# Nanobody design against a threonine aldolase

A phenylalanine on a β-strand stands out at this site on the low-specificity L-threonine aldolase of Cytobacillus firmus, and the starting nanobody surrounds it with framework and CDR residues. All structures and outcomes here are computed predictions, and none comes from an experiment.

Target sequence, possibly one domain of the enzyme: MRERLAEDHENAQYLAQQLGQIKGIEIVNQVDTNIIVADVKNLKMNSSEFVEKLRAEGVLSGTFGPSYVRFVTHYDVNRSQLEHAITAIQKTADQII

Starting nanobody: QVQLVESGGGLVQAGDSLRLSCAASGLAESIYYMGWFRQAPGREREFVASIEKDGTAIYGTDSVKGRFAISRDNAKNTMYLQMNSLKPEDTAVYYCAAGLGDFSNDEDDYWGQGTQVTVSS

Predicted complex (target, then binder):
């Protein structure tokens, strides 16, 4: 458990770094916990639509207003699930509506 | 349904403090997260801070972290934003927002009507 806090921090920061490289996504919080807030206003879909498409890929997220999406990295998330989430987020962001 | 009512805005001098409040009613016990956004004239609405039901606080840019503190009283279904060392750049309409689900809930966010904060130099 002790080392899980460091891994959770590392996973959240890695996720935030990867998401911030995606065209149309901006990370708007300082990622010093396991919570990441992304502004998706520059995508061709709103936050609700983004969250729904991610759910279809098996990735859970939440909305925060019409252009913000919240991601939470639970401490029981392994690297494979994290990479799947990144892939699904990139795929969803590349969709043109 | 959730209704949100902001209060505590006003006109202050640079360097002053203000405390904003957002009282929730209706299905307020189901509120999972609450937050503050602000919108200055001619600018897009921007995230200021939010707070989860468990008290975890999330802050936007460095410019508000360290000066603003968000808190909530779950018993009163009320969220607060303590704004210290106010700057003219903090002038905006401040909006309270709340949502009922942790993740992937199909419910819309709820918004208040906003409260004006004006910081003169």
């Amino acid at each position: 458990m002790r080392e899980r806090l460091a891994e959770d921090h590392e996973n959240a920061q890695y996720l935030a770094q990867q998401l911030g490289q995606i065209k149309g996504i901006e990370i708007v919080n300082q990622v010093d916990t396991n919570i990441i807030v992304a502004d998706v206003k520059n995508l061709k879909m709103n936050s609700s639509e983004f969250v729904e498409k991610l759910r279809a890929e098996g990735v859970l997220s939440g909305t925060f207003g019409p252009s913000y999406v919240r991601f939470v990295t639970h401490y029981d998330v392994n690297r494979s699930q994290l990479e799947h989430a990144i892939t699904a987020i990139q795929k969803t962001a590349d969709q043109i509506i | 349904q959730v209704q949100l009512v902001e209060s505590g805005g006003g006109l202050v001098q640079a360097g002053d403090s203000l405390r904003l409040s957002c009282a929730a009613s209706g299905l307020a016990e189901s509120i999972y997260y609450m937050g503050w956004f602000r919108q200055a004239p001619g600018r897009e609405r921007e995230f200021v801070a939010s707070i989860e039901k468990d008290g975890t606080a999330i802050y936007g840019t460095d410019s508000v972290k360290g000066r603003f503190a968000i808190s909530r009283d779950n018993a009163k279904n009320t969220m607060y934003l303590q704004m210290n060392s106010l700057k003219p750049e903090d002038t905006a309409v401040y909006y309270c927002a709340a949502g009922l689900g942790d993740f992937s809930n199909d419910e819309d966010d709820y918004w208040g009507q906003g409260t004006q904060v004006t910081v003169s130099s």

Numbering is sequential along each chain, with no antibody scheme. The phenylalanine is target F64. Changes are always in the binder, and each design is built on and compared with the template, the best design so far.

## I58F+A97W+S104K

Binder I58 in CDR2 rests against target N29 and I35. In CDR3, A97 grazes target F64, while S104 hydrogen-bonds to target R55 and S61. The design scores below the template. It has no reliable predicted placement, so crowding by the larger side chains is only a guess.

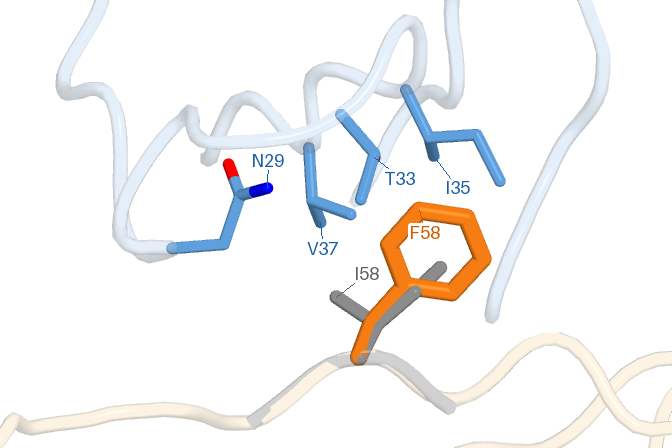
I58F, overlaid on the earlier pose near target N29 and I35, with the old side chain gray, the new one orange and target residues blue. Dashes in these pictures mark polar contacts in a single prediction; the text goes by what most predictions agree on, which may be fewer bonds.

## S104E

Binder S104 bonds to target R55 through its own backbone and also reaches the backbone of target S61. With glutamate, the design scores level with the template. E104 only brushes target R55 and forms no salt bridge, suggesting that the serine's bonds are dispensable.

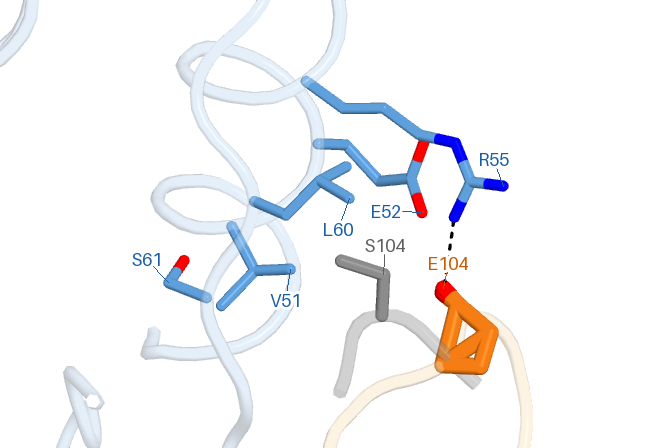
S104E beside target R55, L60 and S61.

## S104Q

The same serine, with its bonds to target R55 and S61, becomes glutamine. Again the design scores about even. Q104 lightly touches target R55 and L60, and binder K65 gains a bond to target Q30. Charged or neutral, a longer polar side chain seems to matter little here.

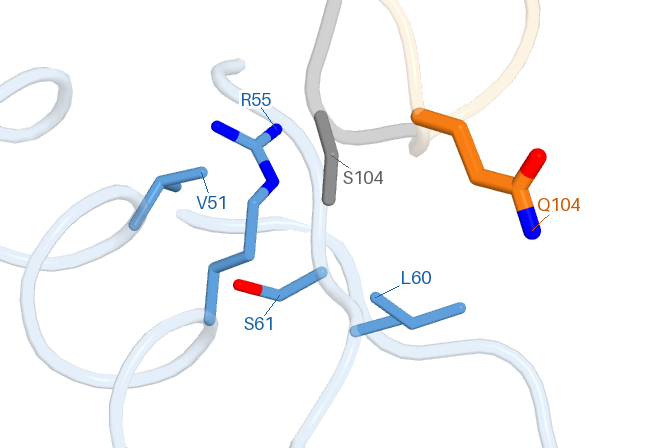
S104Q near target R55 and L60.

## D102E+F103Y+D106E

In CDR3, D102 has no lasting contact, F103 lies against target S61 and V72, and D106 skims target E52. This design scores above the template and replaces it.

Binder E102 and Y103 both hydrogen-bond to target H74, and Y103 rests on target L60 and S61. The backbones of binder E102 and E106 bond to target R70 and T63 respectively. Binder S104 also bonds to target T63, and binder N105 to target E52. Longer acids and an added hydroxyl plausibly seat the loop better, though no single change can take the credit.

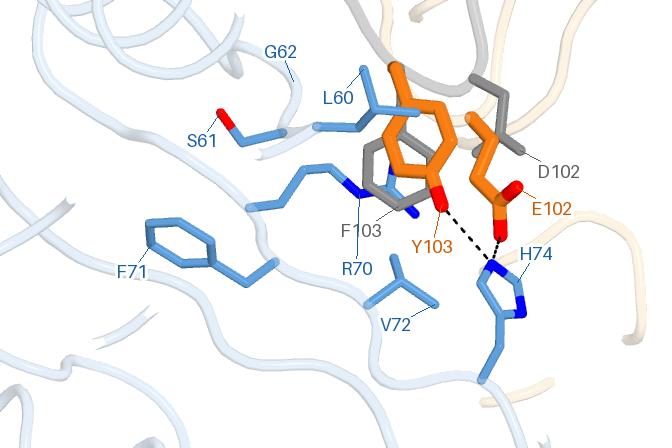
F103Y and D102E near target S61, R70 and H74.

## N105S

Binder N105 in CDR3 hydrogen-bonds to target E52 and, through its backbone, to target T63. The serine design scores on a par with the template. Only the backbone bond survives, so the link to target E52 probably adds little.

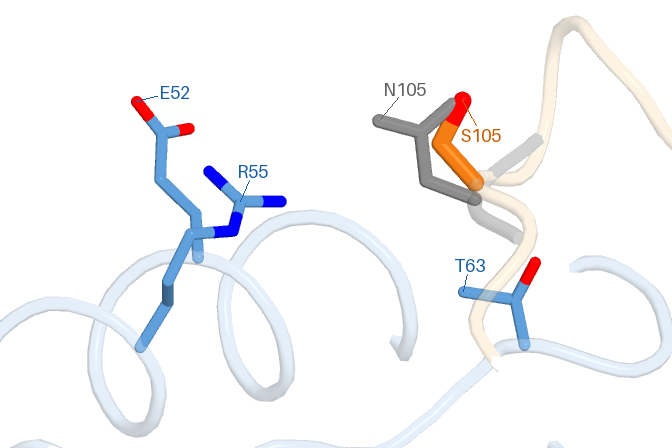
N105S with target E52, R55 and T63.

## I58T

Binder I58 offers only hydrocarbon to target N29 and I35. Threonine scores far above the template and is carried forward.

T58 keeps both contacts and adds hydrogen bonds to target N29 and the backbone of target Q30. Nearby, binder T56 settles against target I35. Threonine likely suits this half-polar spot because it is compact and branched like isoleucine, but has a hydroxyl for the target's loop.

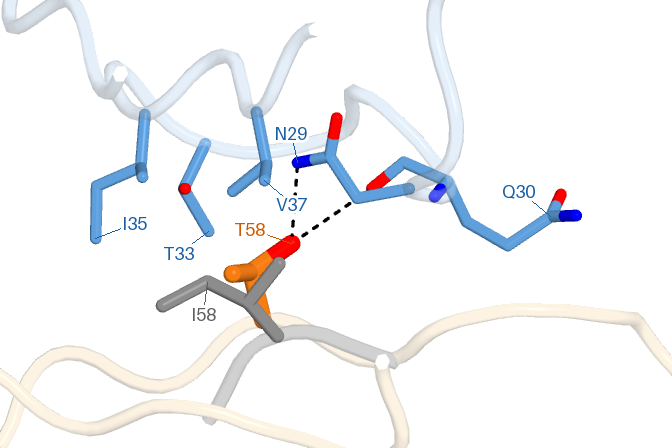
I58T beside target N29, Q30 and I35.

## A57Y

Binder A57 in CDR2 makes glancing contact with target T33. The tyrosine design scores below the template. Y57 merely skims target T33 and I35, so the ring finds no pocket, but the contacts do not explain the drop.

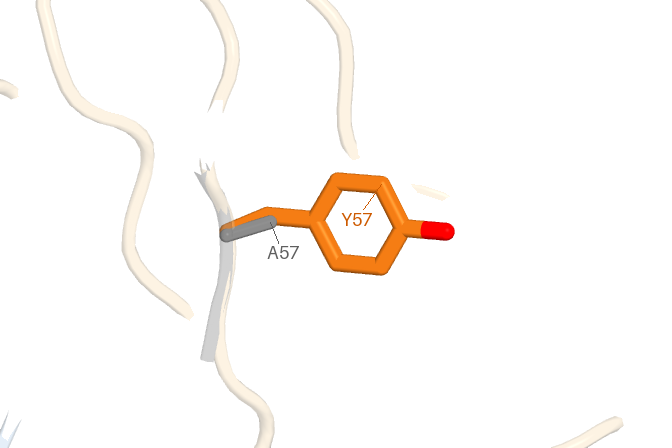
A57Y, with no target residue close enough to be drawn.

## D109S

Binder D109 in CDR3 hydrogen-bonds to target T63 and the backbone of target G65. Serine scores much the same as the template. It keeps only the bond to target T63, while binder N105 gains one to target S48. The negative charge appears unnecessary.

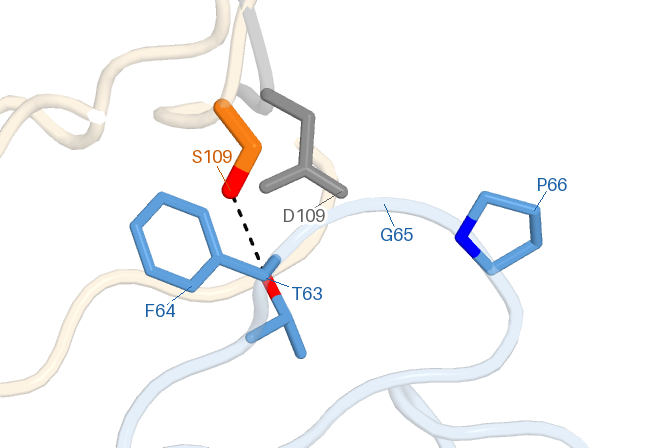
D109S near target T63 and G65.

## S50Y+T56G+N105L

In CDR2, S50 sits against target F64, and T56 against target T33 and I35. Binder N105 bonds to target E52. The combination scores far below the template.

Y50 reaches target I35, F64 and R70, but binder E52 loses its salt bridge to target R70, and binder A97 leaves target F64. G56 and L105 hardly touch the target. The tyrosine may be displacing useful neighbors, although the other changes could contribute.

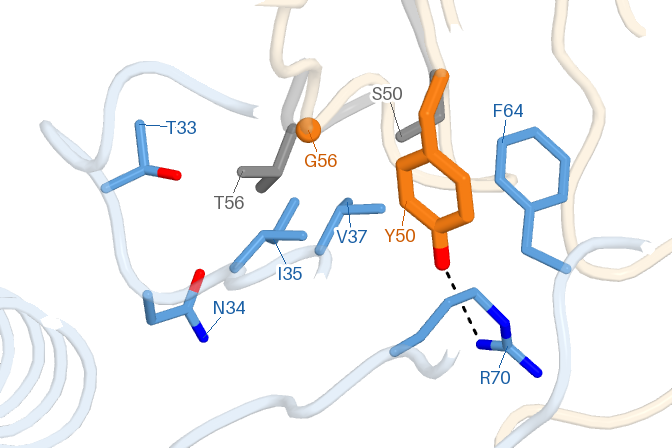
S50Y and T56G near target I35, F64 and R70.

## Y32L+Y59P+A97L

Binder Y32 in CDR1 grazes target R70, Y59 in CDR2 pairs backbone to backbone with target Q30, and A97 contacts target F64. The result scores below the template.

L32 has no steady partner, L97 still meets target F64, and P59 loses the backbone pairing. Binder Y33 also loses its bond to target T63. Proline lacks a backbone NH and restricts the chain, making it a plausible but unisolated cause.

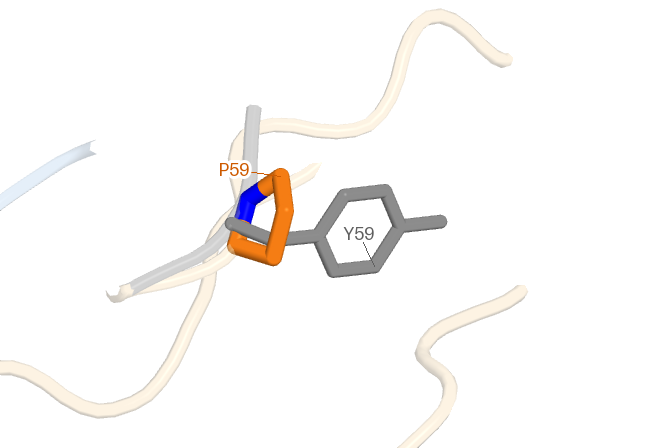
Y59P, with no target residue near enough to be drawn.

## D109N

Binder D109, bonded to target T63 and G65, becomes its neutral amide. The design scores above the template and takes its place.

N109 bonds to the backbones of both residues, keeps the existing bond to target T63 and nestles against it. Binder N105 and E106 gain bonds to target S48. An amide can donate hydrogen bonds to backbone carbonyls, which aspartate cannot, and it reaches farther than serine. That may explain why asparagine helps where serine does not.

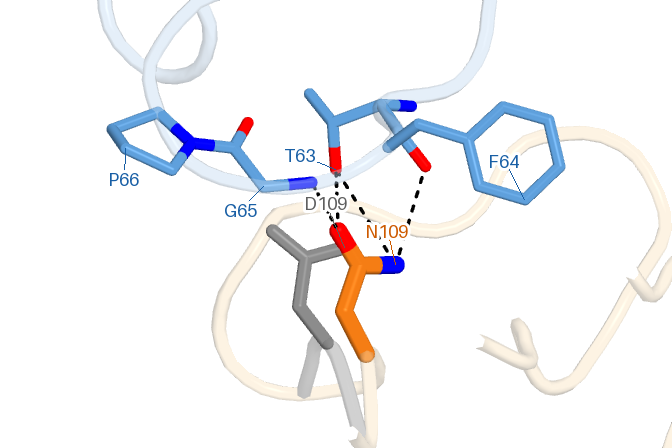
D109N beside target T63, F64 and G65.

## Y33V+E52D+N109D

Binder Y33 in CDR1 bonds to the backbone of target T63 and lies against target T63, F64 and R70. Binder E52 in CDR2 touches target I35 and forms a salt bridge with target R70, while N109 holds target T63 and G65. This design scores far below the template.

V33 loses target T63, D52 keeps the salt bridge but leaves target I35, and D109 no longer bonds to the target backbone. Reversing the helpful asparagine change probably explains part of the fall, and the shorter side chains may add to it.

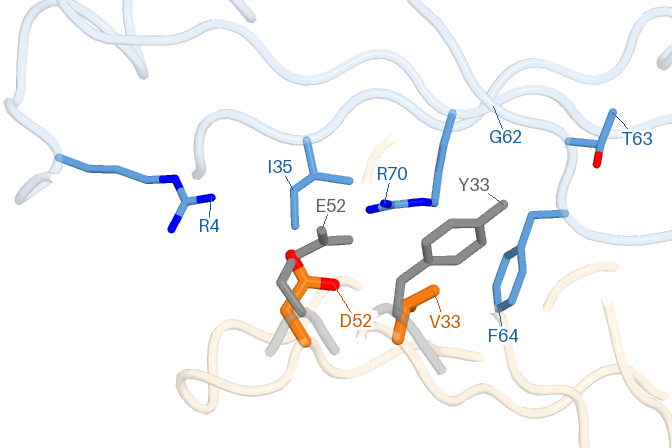
Y33V and E52D near target I35, T63, F64 and R70.

## Y32D+S50W+E106G

Binder Y32 brushes target R70, and S50 touches target F64. Binder E106 bonds to target S48 and T63 and covers target G65 and P66. Together the changes score far below the template.

D32 gains a salt bridge to target R70, and W50 spreads over target V37, F64 and R70. G106 retains only its backbone bond to target T63, and binder T58 leaves target I35. Bulk at position 50 or the missing glutamate could each outweigh the new contacts.

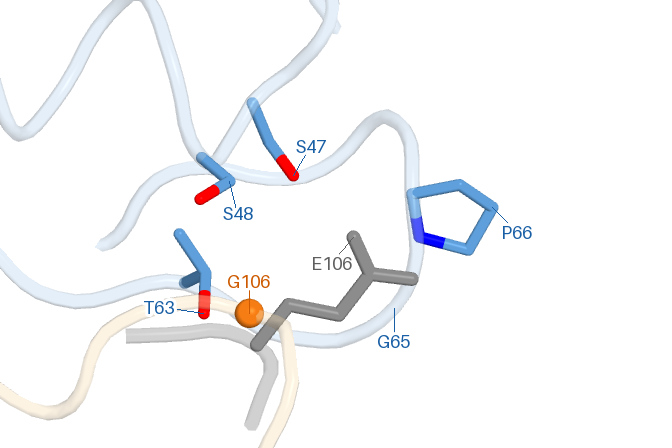
E106G near target S48, T63, G65 and P66.

## Y103I

Binder Y103 lies on target L60 and S61, bonds to target H74, and links through its backbone to target R55. Isoleucine scores below the template. Only the contact with target L60 remains, probably because isoleucine has neither the ring's reach nor a hydroxyl.

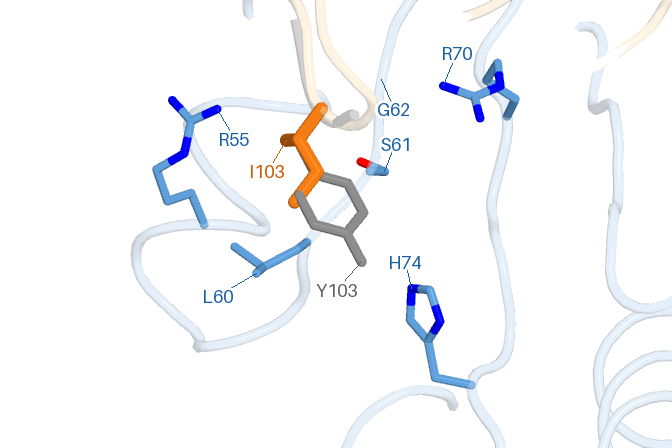
Y103I among target R55, L60, S61 and H74.

## T58K

Binder T58 bonds to target N29 and Q30 and touches target I35. With lysine, the design scores far below the template. The prediction settles on no dependable binding position. A long, charged side chain presumably cannot fit a spot that takes isoleucine and favors threonine.

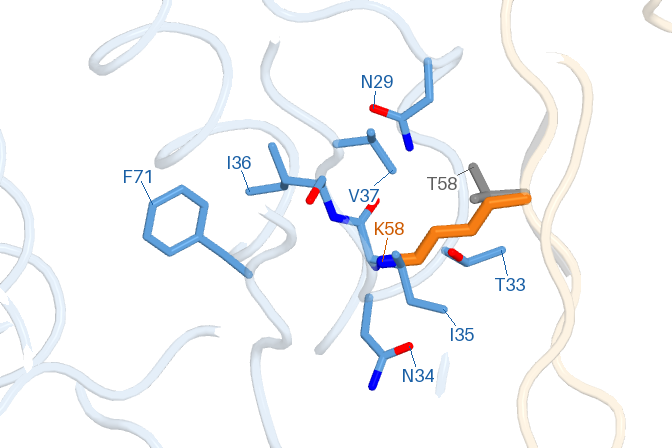
T58K, overlaid on the earlier pose near target N29 and I35.

## A57R

Binder A57, in light contact with target T33, becomes arginine. The design scores below the template. R57 leans on target T33 and bonds to target N34, but binder R45 loses its bond to target Y68 and binder F47 leaves target N29. As with tyrosine, extra bulk brings no benefit, and here it may shift the pose.

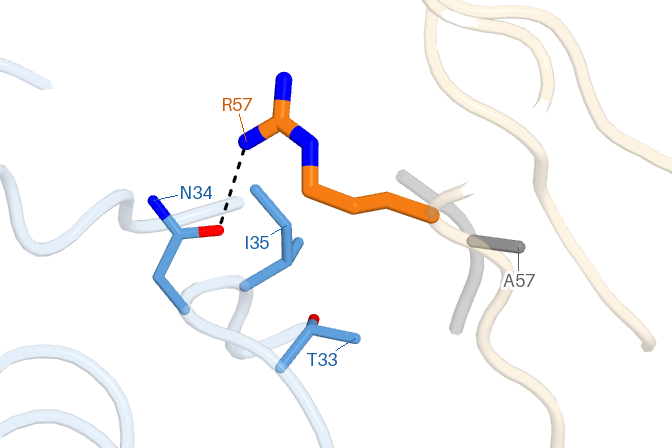
A57R near target T33, N34 and I35.

## Y33F+E106D+N109Y

Binder Y33, E106 and N109 all hydrogen-bond to target T63. E106 also reaches target S48, G65 and P66, and N109 bonds to target G65. This combination scores far below the template.

F33 stays against target F64 and R70 but has no hydroxyl for target T63. D106 holds only target T63, while Y109 leaves it and sits on target F64 and G65. The thinned polar network is a likely cause, though the individual effects cannot be separated.

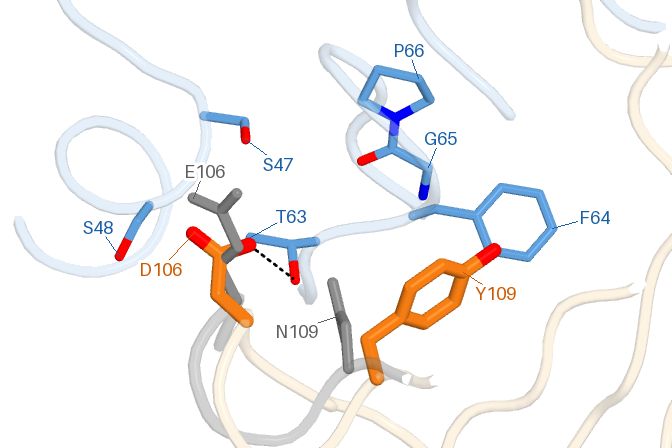
E106D and N109Y near target S48, T63, F64 and G65.

## The resulting design

The best design carries I58T+D102E+F103Y+D106E+N109N's parent change D109N, that is, I58T+D102E+F103Y+D106E+D109N. It scores far above the starting nanobody and has a confidently predicted interface.

Final sequence: QVQLVESGGGLVQAGDSLRLSCAASGLAESIYYMGWFRQAPGREREFVASIEKDGTATYGTDSVKGRFAISRDNAKNTMYLQMNSLKPEDTAVYYCAAGLGEYSNEEDNYWGQGTQVTVSS

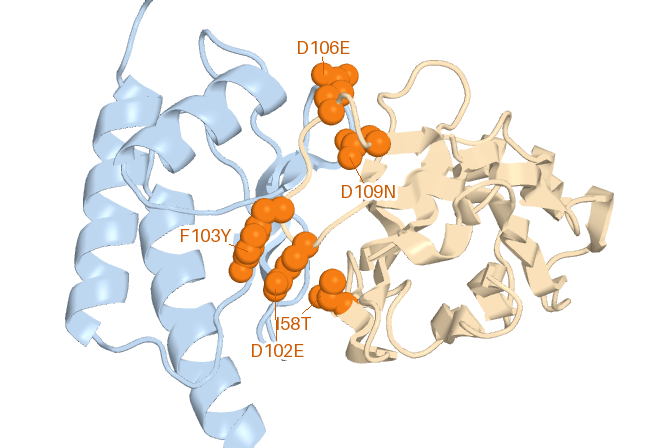
The whole final complex, with the target pale blue, the binder pale orange and side chains that differ from the start as orange spheres.

## What the target wants from a binder

The predictions favor a hydrophobic center bordered by well-placed hydrogen bonds. Binder Y33, F37, S50 and A97 enclose target F64, and binder E52 pairs with target R70.

The clearest preferences, each shown by a single change, are at binder positions 58, 109 and 103. They favor threonine for target N29, Q30 and I35, asparagine for the backbone of target T63 and G65, and tyrosine for target L60, S61 and H74. Glutamates at binder 102 and 106, reaching target H74 and S48, are supported only in combination. Binder 104 and 105 tolerate the polar replacements tried singly.

The predictions disfavor large residues at binder 57 and lysine at 58. Less certainly, they argue against aromatics at binder 50, proline at 59, shortening 106 and removing the hydroxyl at 33. An added contact is seldom favored when it comes with the loss of established ones.